# A nanobody against a ketosteroid isomerase-like protein

How can a binder cover greasy side chains without stranding the polar ones beside them? That is the problem at this site on a ketosteroid isomerase-like protein from Actinomycetes, where aromatic and aliphatic residues mingle with acids, an arginine and a histidine.

The target: MDAPTAIRKICDAWIAGDNSRIAELFAEDGIFVDPLHERTLTGPADILTTNQPGVDALTEVTIELHHLLGTGDLALAEGRMSAKIVANGALMDFEFAMVAETRDGLISRLTEYFDTAPLH

The starting nanobody: QVQLVESGGGLVQAGGSLRLSCTASGRTSSIDIVAWFRQAPGKEREFLATVLWSGGSTYYMDSVKGRFTISRDKGKNTVYLQMDSLKPEDTAVYYCTAVDLRNPSLAYWGQGTQVTVSS

Co-folded model of the target and the binder:
Amino acid sequence: MDAPTAIRKICDAWIAGDNSRIAELFAEDGIFVDPLHERTLTGPADILTTNQPGVDALTEVTIELHHLLGTGDLALAEGRMSAKIVANGALMDFEFAMVAETRDGLISRLTEYFDTAPLH
Amino acid sequence: QVQLVESGGGLVQAGGSLRLSCTASGRTSSIDIVAWFRQAPGKEREFLATVLWSGGSTYYMDSVKGRFTISRDKGKNTVYLQMDSLKPEDTAVYYCTAVDLRNPSLAYWGQGTQVTVSS
Repeated sequence: MDAPTAIRKICDAWIAGDNSRIAELFAEDGIFVDPLHERTLTGPADILTTNQPGVDALTEVTIELHHLLGTGDLALAEGRMSAKIVANGALMDFEFAMVAETRDGLISRLTEYFDTAPLH
Repeated sequence: QVQLVESGGGLVQAGGSLRLSCTASGRTSSIDIVAWFRQAPGKEREFLATVLWSGGSTYYMDSVKGRFTISRDKGKNTVYLQMDSLKPEDTAVYYCTAVDLRNPSLAYWGQGTQVTVSS
């Protein structure tokens, strides 16, 4: 699995609401980074645990990739995610960017940036 | 960062009630959603109920609907889980979680509180 394919699989897993499919894309020492919240998760188990409440809070997820650039072991994407909040049915959307690095067919580093400023 | 601390667990007879509390500290203004999960020994974590912090809207899984009630007190930065008509199968560690919808990938977890329901 190359880095552009890894990004598409991350998006497909979010659309499916299947957090285990997100976690299993990562190497055992792979890191998931959110620089804006100064958080880093390491390995599939940490990612699975930490992502689960957000995955369960959202439904009807759609993702539109505006750009997907890169080849081999490095890719960058930007796009828009829309979802429905299960608790009140409200719709939300936001733009995002991702940078993925792969090693031996698994994600070694995924960095995510979410822009929710238009929603406030 | 956000820290979550659960309390109120313990031993209770079947048919009884318990009220769990989850108190948030730190950057609590970033919390959008609080949810309760539980994990019984040898089982996967189970999502139970959620509440929106600002509006108080709630959602329940069918397994607990009608028996459990989630609520929040914004003045105390606290979320509650009222558990009624408890059954032995409700025995688990109960976890509070918080989501900032500005990055839903990265939730915060409490350390958990044990609930044991005896027959």

Nothing here is measured in a lab: the structures are predicted, and each effect is computed from the modelled interface. Residues are numbered sequentially along each chain, not by an antibody scheme. Every swap is in the binder, and each mutant is built on and compared with the working design, the best so far.

## CDR3 and the hydrophobic patch

What does P104L do to a CDR3 proline that nestles against the target's Trp14, Leu58 and Phe94?

The mutant underperforms in silico and is dropped. Of those partners, leucine keeps only Leu58, although the binder's Asn103 and Ser105 gain contacts nearby. A longer, more flexible side chain may fit this spot less well than the compact ring.

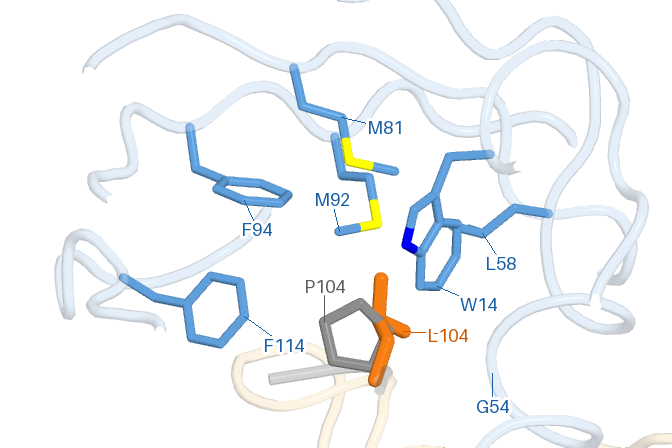
P104L near the target's Trp14, Leu58 and Phe94, with the old side chain gray, the new one orange and target residues blue. Each close-up shows one of several predicted models, with close polar atoms joined by dashes; some don't hold up in repeat predictions, and the text doesn't count them.

What about D100L+P104N, which replaces the same proline and an aspartate that only grazes the target's His37?

Computed binding falls sharply, and no reliable pose emerges. An amide is plausibly a poor match for the proline's greasy surroundings, but either swap could be responsible.

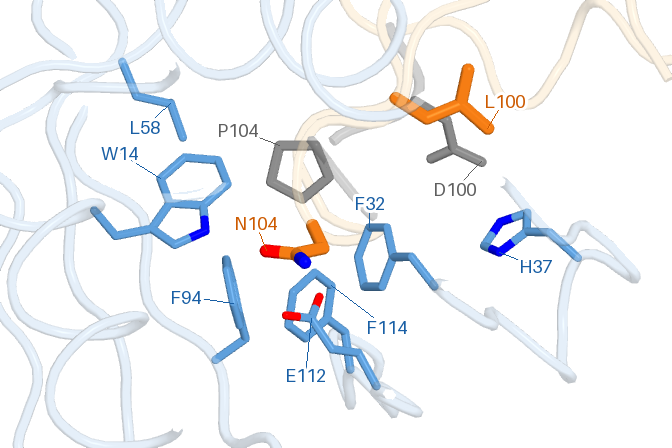
D100L+P104N laid onto the earlier pose, near the target's Trp14, His37, Leu58 and Phe94.

At the base of CDR3, Thr97 rests on the target's Pro53. How does T97K fare?

It is predicted to be severely damaging, and the binder can no longer be placed with confidence. The binder's Phe37, Val99, Ala107 and Trp109 also gather around Pro53, probably leaving little room or water for a long, charged chain.

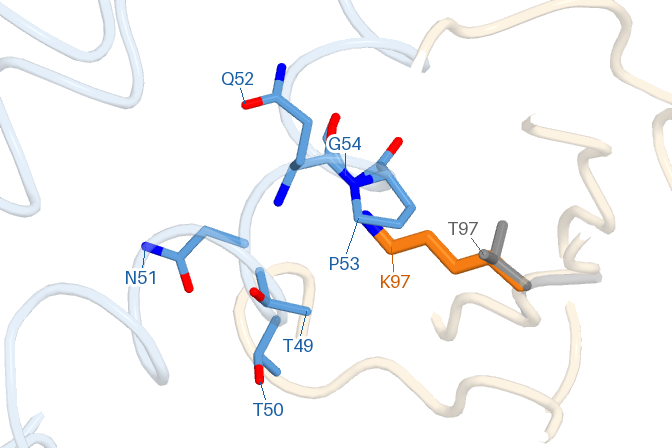
T97K laid onto the earlier pose, beside the target's Thr49 to Gly54.

## CDR2 and the tip of CDR3

Neither Val34 in CDR1 nor Gly55 in CDR2 touches the target steadily. What comes of V34M+G55D?

The pair is predicted to be advantageous and becomes the working design. The new Asp55 hydrogen-bonds to the target's Asn88, while the binder's Ser57 takes over from Leu52 against the target's Ala87. Pairing a carboxylate with an amide is an appealing explanation, though Met34, still away from the target, could contribute indirectly.

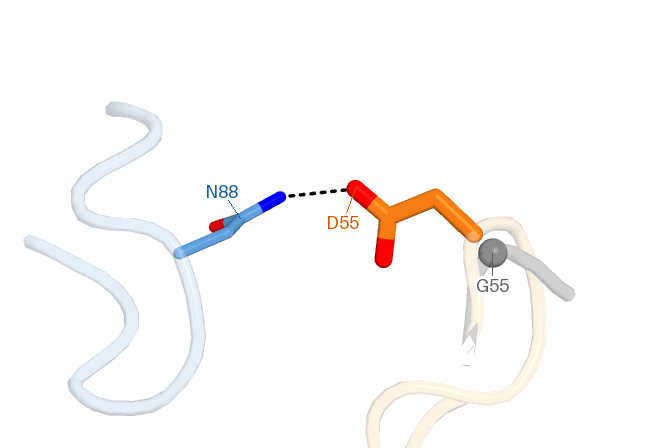
G55D and the target's Asn88.

How does T58F+P104E play out, given that Thr58 in CDR2 just brushes the target's Ala87 and Pro104 sits on the hydrophobic patch?

This mutant underperforms badly in silico. The binder adopts another pose, with Glu104 against the target's Asp56 and Ala57, and Phe58 skimming the target's Phe94. The cost of burying a charge may drive the move, but the two swaps cannot be separated.

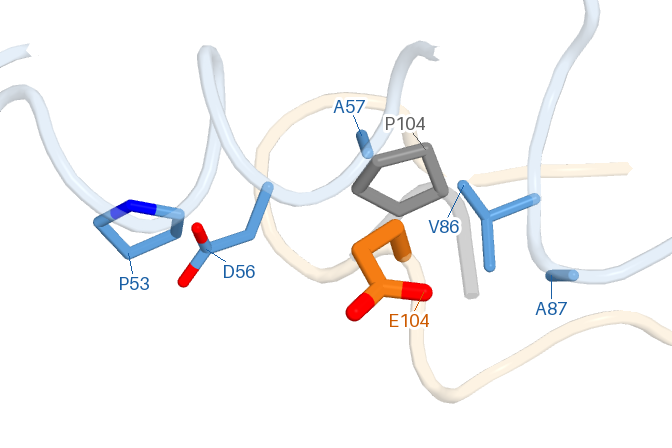
P104E near the target's Pro53, Asp56 and Ala57, with the old binder laid onto the new pose.

And P104V, which offers valine in place of the ring touching the target's Trp14, Leu58 and Phe94?

It is predicted to be tolerated, with no real change, so proline stays. Valine keeps only Leu58, and the binder's Arg102 picks up the target's His120. Leucine gives up the same partners and does worse, so those losses alone cannot explain its result. Compactness may matter more.

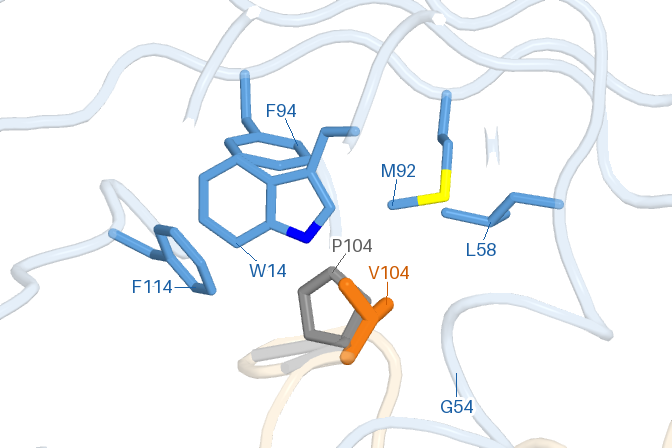
P104V among the target's Trp14, Leu58 and Phe94.

The binder's Thr50, in CDR2, lies at the edge of contact with the target's Val86 and Ala87. What follows from T50V?

Computed binding goes up, and the swap joins the working design. Valine touches those residues just as lightly, and the binder's Leu106 loses some packing on the target's Arg39 and Thr50, so contacts do not explain the gain. Trading a hydroxyl for a methyl may suit the nonpolar neighbourhood or steady the nanobody itself.

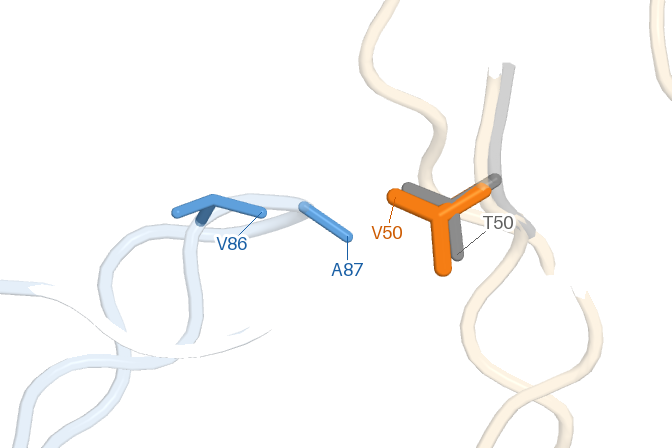
T50V beside the target's Val86 and Ala87.

What happens with L52S+S57K+N103I? Leu52 leans on the target's Asn88, Ser57 on its Ala87 and Asn88, and Asn103 hydrogen-bonds to its Asp34 and His37 while touching Phe114.

The trio is expected to reduce affinity greatly, and it yields no trustworthy pose. Isoleucine's side chain cannot make the asparagine's hydrogen bonds, and the CDR2 swaps alter both size and charge, so there are several suspects.

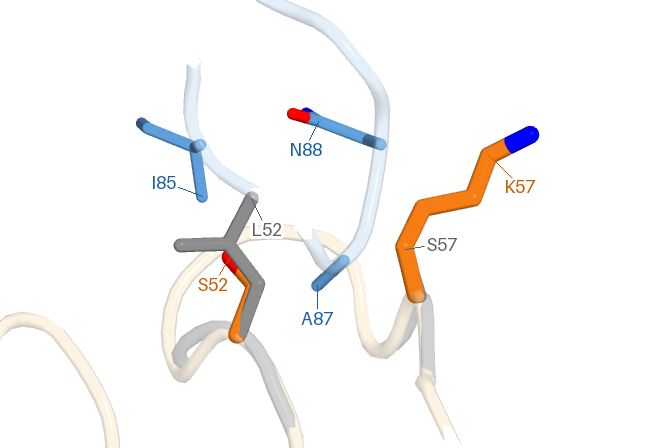
L52S and S57K laid onto the earlier pose, near the target's Ile85, Ala87 and Asn88.

## The flanks of CDR3

Leu101 fits against the target's Leu58, Ile85 and Met92, and Tyr108 lies on its Arg39. Where does L101M+Y108V lead?

Computed binding drops steeply. Met101 holds Leu58 and Met92 but misses Ile85, and Val108 hardly reaches Arg39. Leucine's branching and tyrosine's broad face may both be missed, despite a new hydrogen bond from the binder's Asp100 to the target's His37.

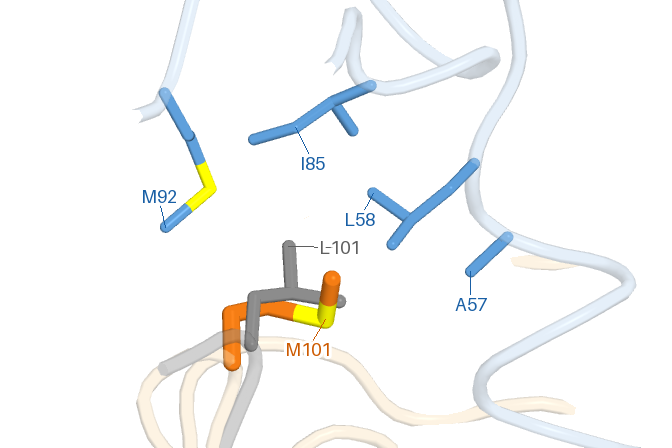
L101M near the target's Leu58, Ile85 and Met92.

What is the effect of R102P, at an arginine lying against the target's Phe94?

The swap is predicted to be highly damaging. Proline actually touches more of the target, adding Phe114, Thr116 and Leu119, but the binder's Leu101 loses the target's Leu58 and Pro104 loses Phe94. The constrained backbone may pull these neighbours out of place.

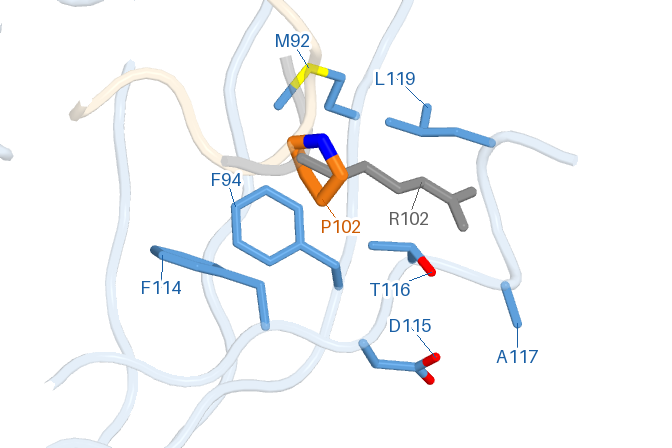
R102P with the target's Phe94, Phe114, Thr116 and Leu119.

How about R102G+Y108T, replacing the side chains that cover the target's Phe94 and Arg39, respectively?

A large loss of affinity is expected. Gly102 only skims the target's Phe114 and Thr116, and Thr108 scarcely meets Arg39. The binder's Leu106 also loses its backbone hydrogen bond to Arg39, and Leu101 again leaves the target's Leu58. Arginine may help hold the loop's shape, though the tyrosine's removal clouds that reading.

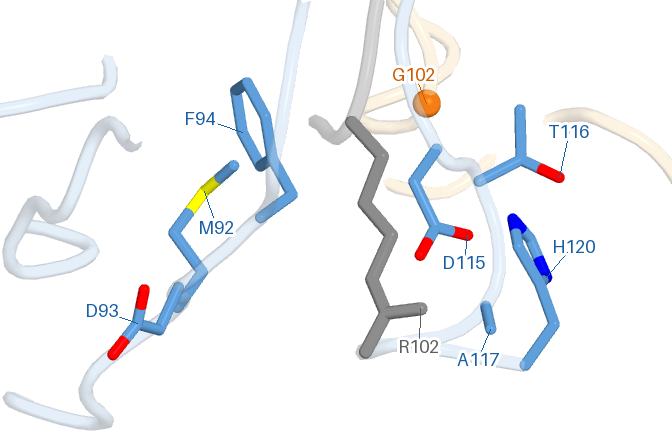
R102G near the target's Phe94, Thr116 and His120.

What does V99D+N103H+L106Y bring? Val99 covers the target's Pro53 and Gly54, Asn103 bonds to its Asp34 and His37, and Leu106 sits among its Phe32, Asp34 and Leu41.

In silico, the mutant underperforms by a wide margin. Asp99 and Tyr106 form hydrogen bonds to the target's backbone at Gly54 and Val33, respectively. However, Asp99 gives up Pro53, His103 touches His37 and Phe114 without hydrogen bonding, and the binder's Ser105 loses its bond to the target's Glu112. The new bonds apparently fail to repay these losses.

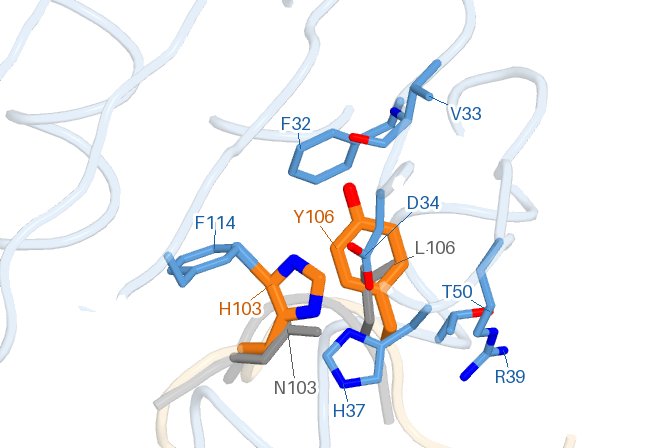
N103H and L106Y near the target's Phe32, Val33, Asp34 and His37.

## Position 103 and its neighbours

In CDR1, Arg27 has no steady partner and Ile33 touches the target's Ala57, while Asn103 in CDR3 meets its Asp34, His37 and Phe114. What results from R27K+I33V+N103R?

The combination is expected to enhance affinity, and all three swaps enter the working design. Arg103 loses the Asp34 bond but both hydrogen-bonds to and lies against His37, still touching Phe114. Val33 barely reaches Ala57, and Lys27 stays clear. Arginine's long stem and polar tip may suit the aromatic pair, but its share of the gain is unknown.

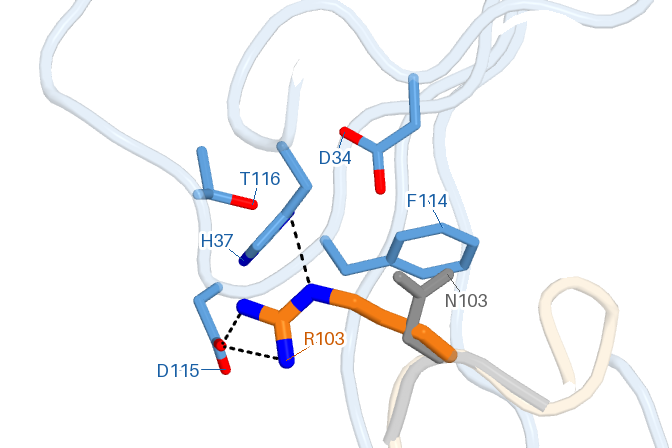
N103R beside the target's Asp34, His37 and Phe114.

What does R103L do at this same contact with the target's His37 and Phe114?

Computed binding goes far down. Leucine leaves both partners for the target's Met81, while the binder's Pro104 loses the target's Leu58 and Phe94. A polar tip able to bond with His37, as asparagine and arginine have, probably keeps the loop aligned.

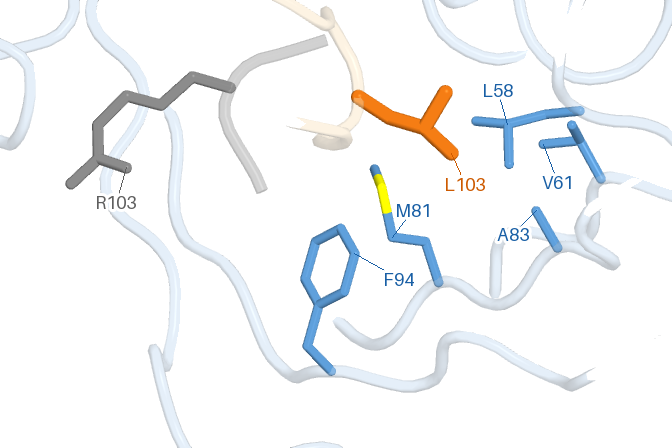
R103L near the target's Leu58, Met81 and Phe94, with the old binder laid onto the new pose.

How does V33I+R103S+P104F compare? Val33 grazes the target's Ala57, Arg103 engages its His37 and Phe114, and Pro104 contacts its Trp14, Leu58, Met81 and Phe94.

It is predicted to be very damaging. Ile33 makes only faint contact, and Ser103 keeps Phe114 but not His37. Phe104 retains Trp14 and Met81, trading Leu58 and Phe94 for the target's Phe96 and Glu112. A short residue at 103 and a bulky one at 104 could each unseat the loop.

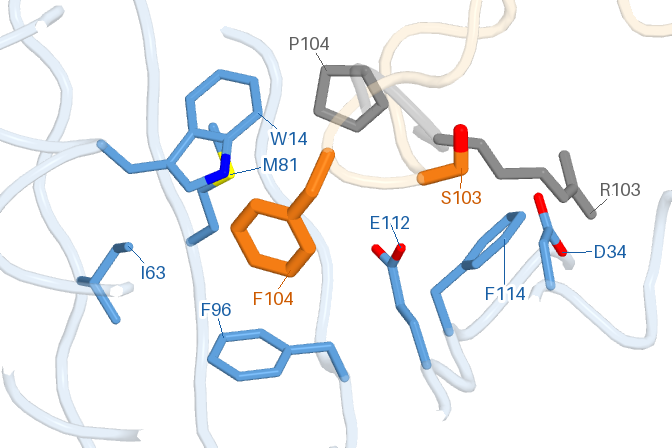
R103S and P104F near the target's Trp14, Met81, Phe96, Glu112 and Phe114.

What about S57F+L101Y, where Ser57 meets the target's Ala87 and Asn88, and Leu101 its Leu58, Ile85 and Met92?

The pair is expected to reduce affinity heavily. The binder docks differently, with Phe57 on the target's Phe94 and Asp115, and Tyr101 hardly touching its Pro53. One or both rings may be too large for the original arrangement.

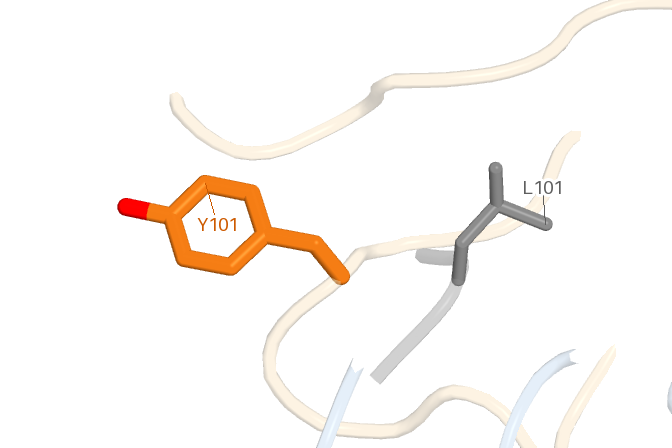
L101Y, with the old binder laid onto the new pose and no target residue close enough to draw.

## The interface as a whole

The best design carries R27K+I33V+V34M+T50V+G55D+N103R. It far outperforms the start in silico, and its interface is predicted with confidence.

Its sequence: QVQLVESGGGLVQAGGSLRLSCTASGKTSSIDVMAWFRQAPGKEREFLAVVLWSDGSTYYMDSVKGRFTISRDKGKNTVYLQMDSLKPEDTAVYYCTAVDLRRPSLAYWGQGTQVTVSS

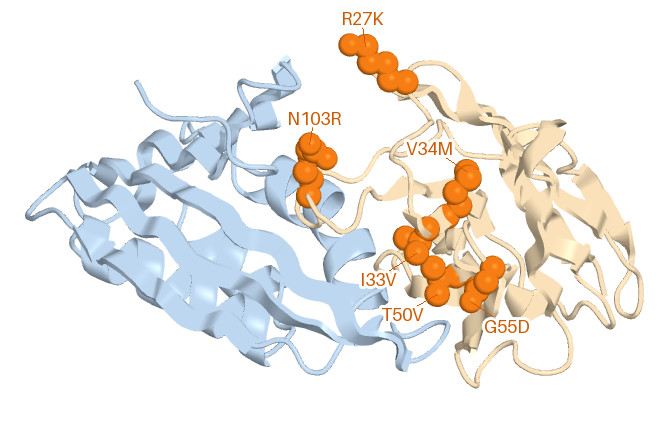
The final complex, with the target pale blue, the binder pale orange and side chains that differ from the start as orange spheres.

So what does this target want? The predictions favor an interface led by CDR3, with compact proline or valine at 104 facing the target's hydrophobic patch and leucine at 101 against its Leu58, Ile85 and Met92. Between them, they favor arginine at 102 on the target's Phe94, and arginine or asparagine at 103 bonding to its His37.

The binder's Thr97 and Val99 cover the target's Pro53, while Leu106, Ala107, Tyr108 and Trp109 supply packing and hydrogen bonds around its Arg39, Thr49 and Thr50. In CDR2, the predictions favor valine at 50 and, less certainly, aspartate at 55 facing the target's Asn88.

They argue most clearly against lysine at 97, proline at 102, and leucine at 103 or 104. Charge at 99 or 104, aromatic rings at 57, 101, 104 or 106, and smaller residues at 108 also look risky, though that evidence comes only from combined swaps.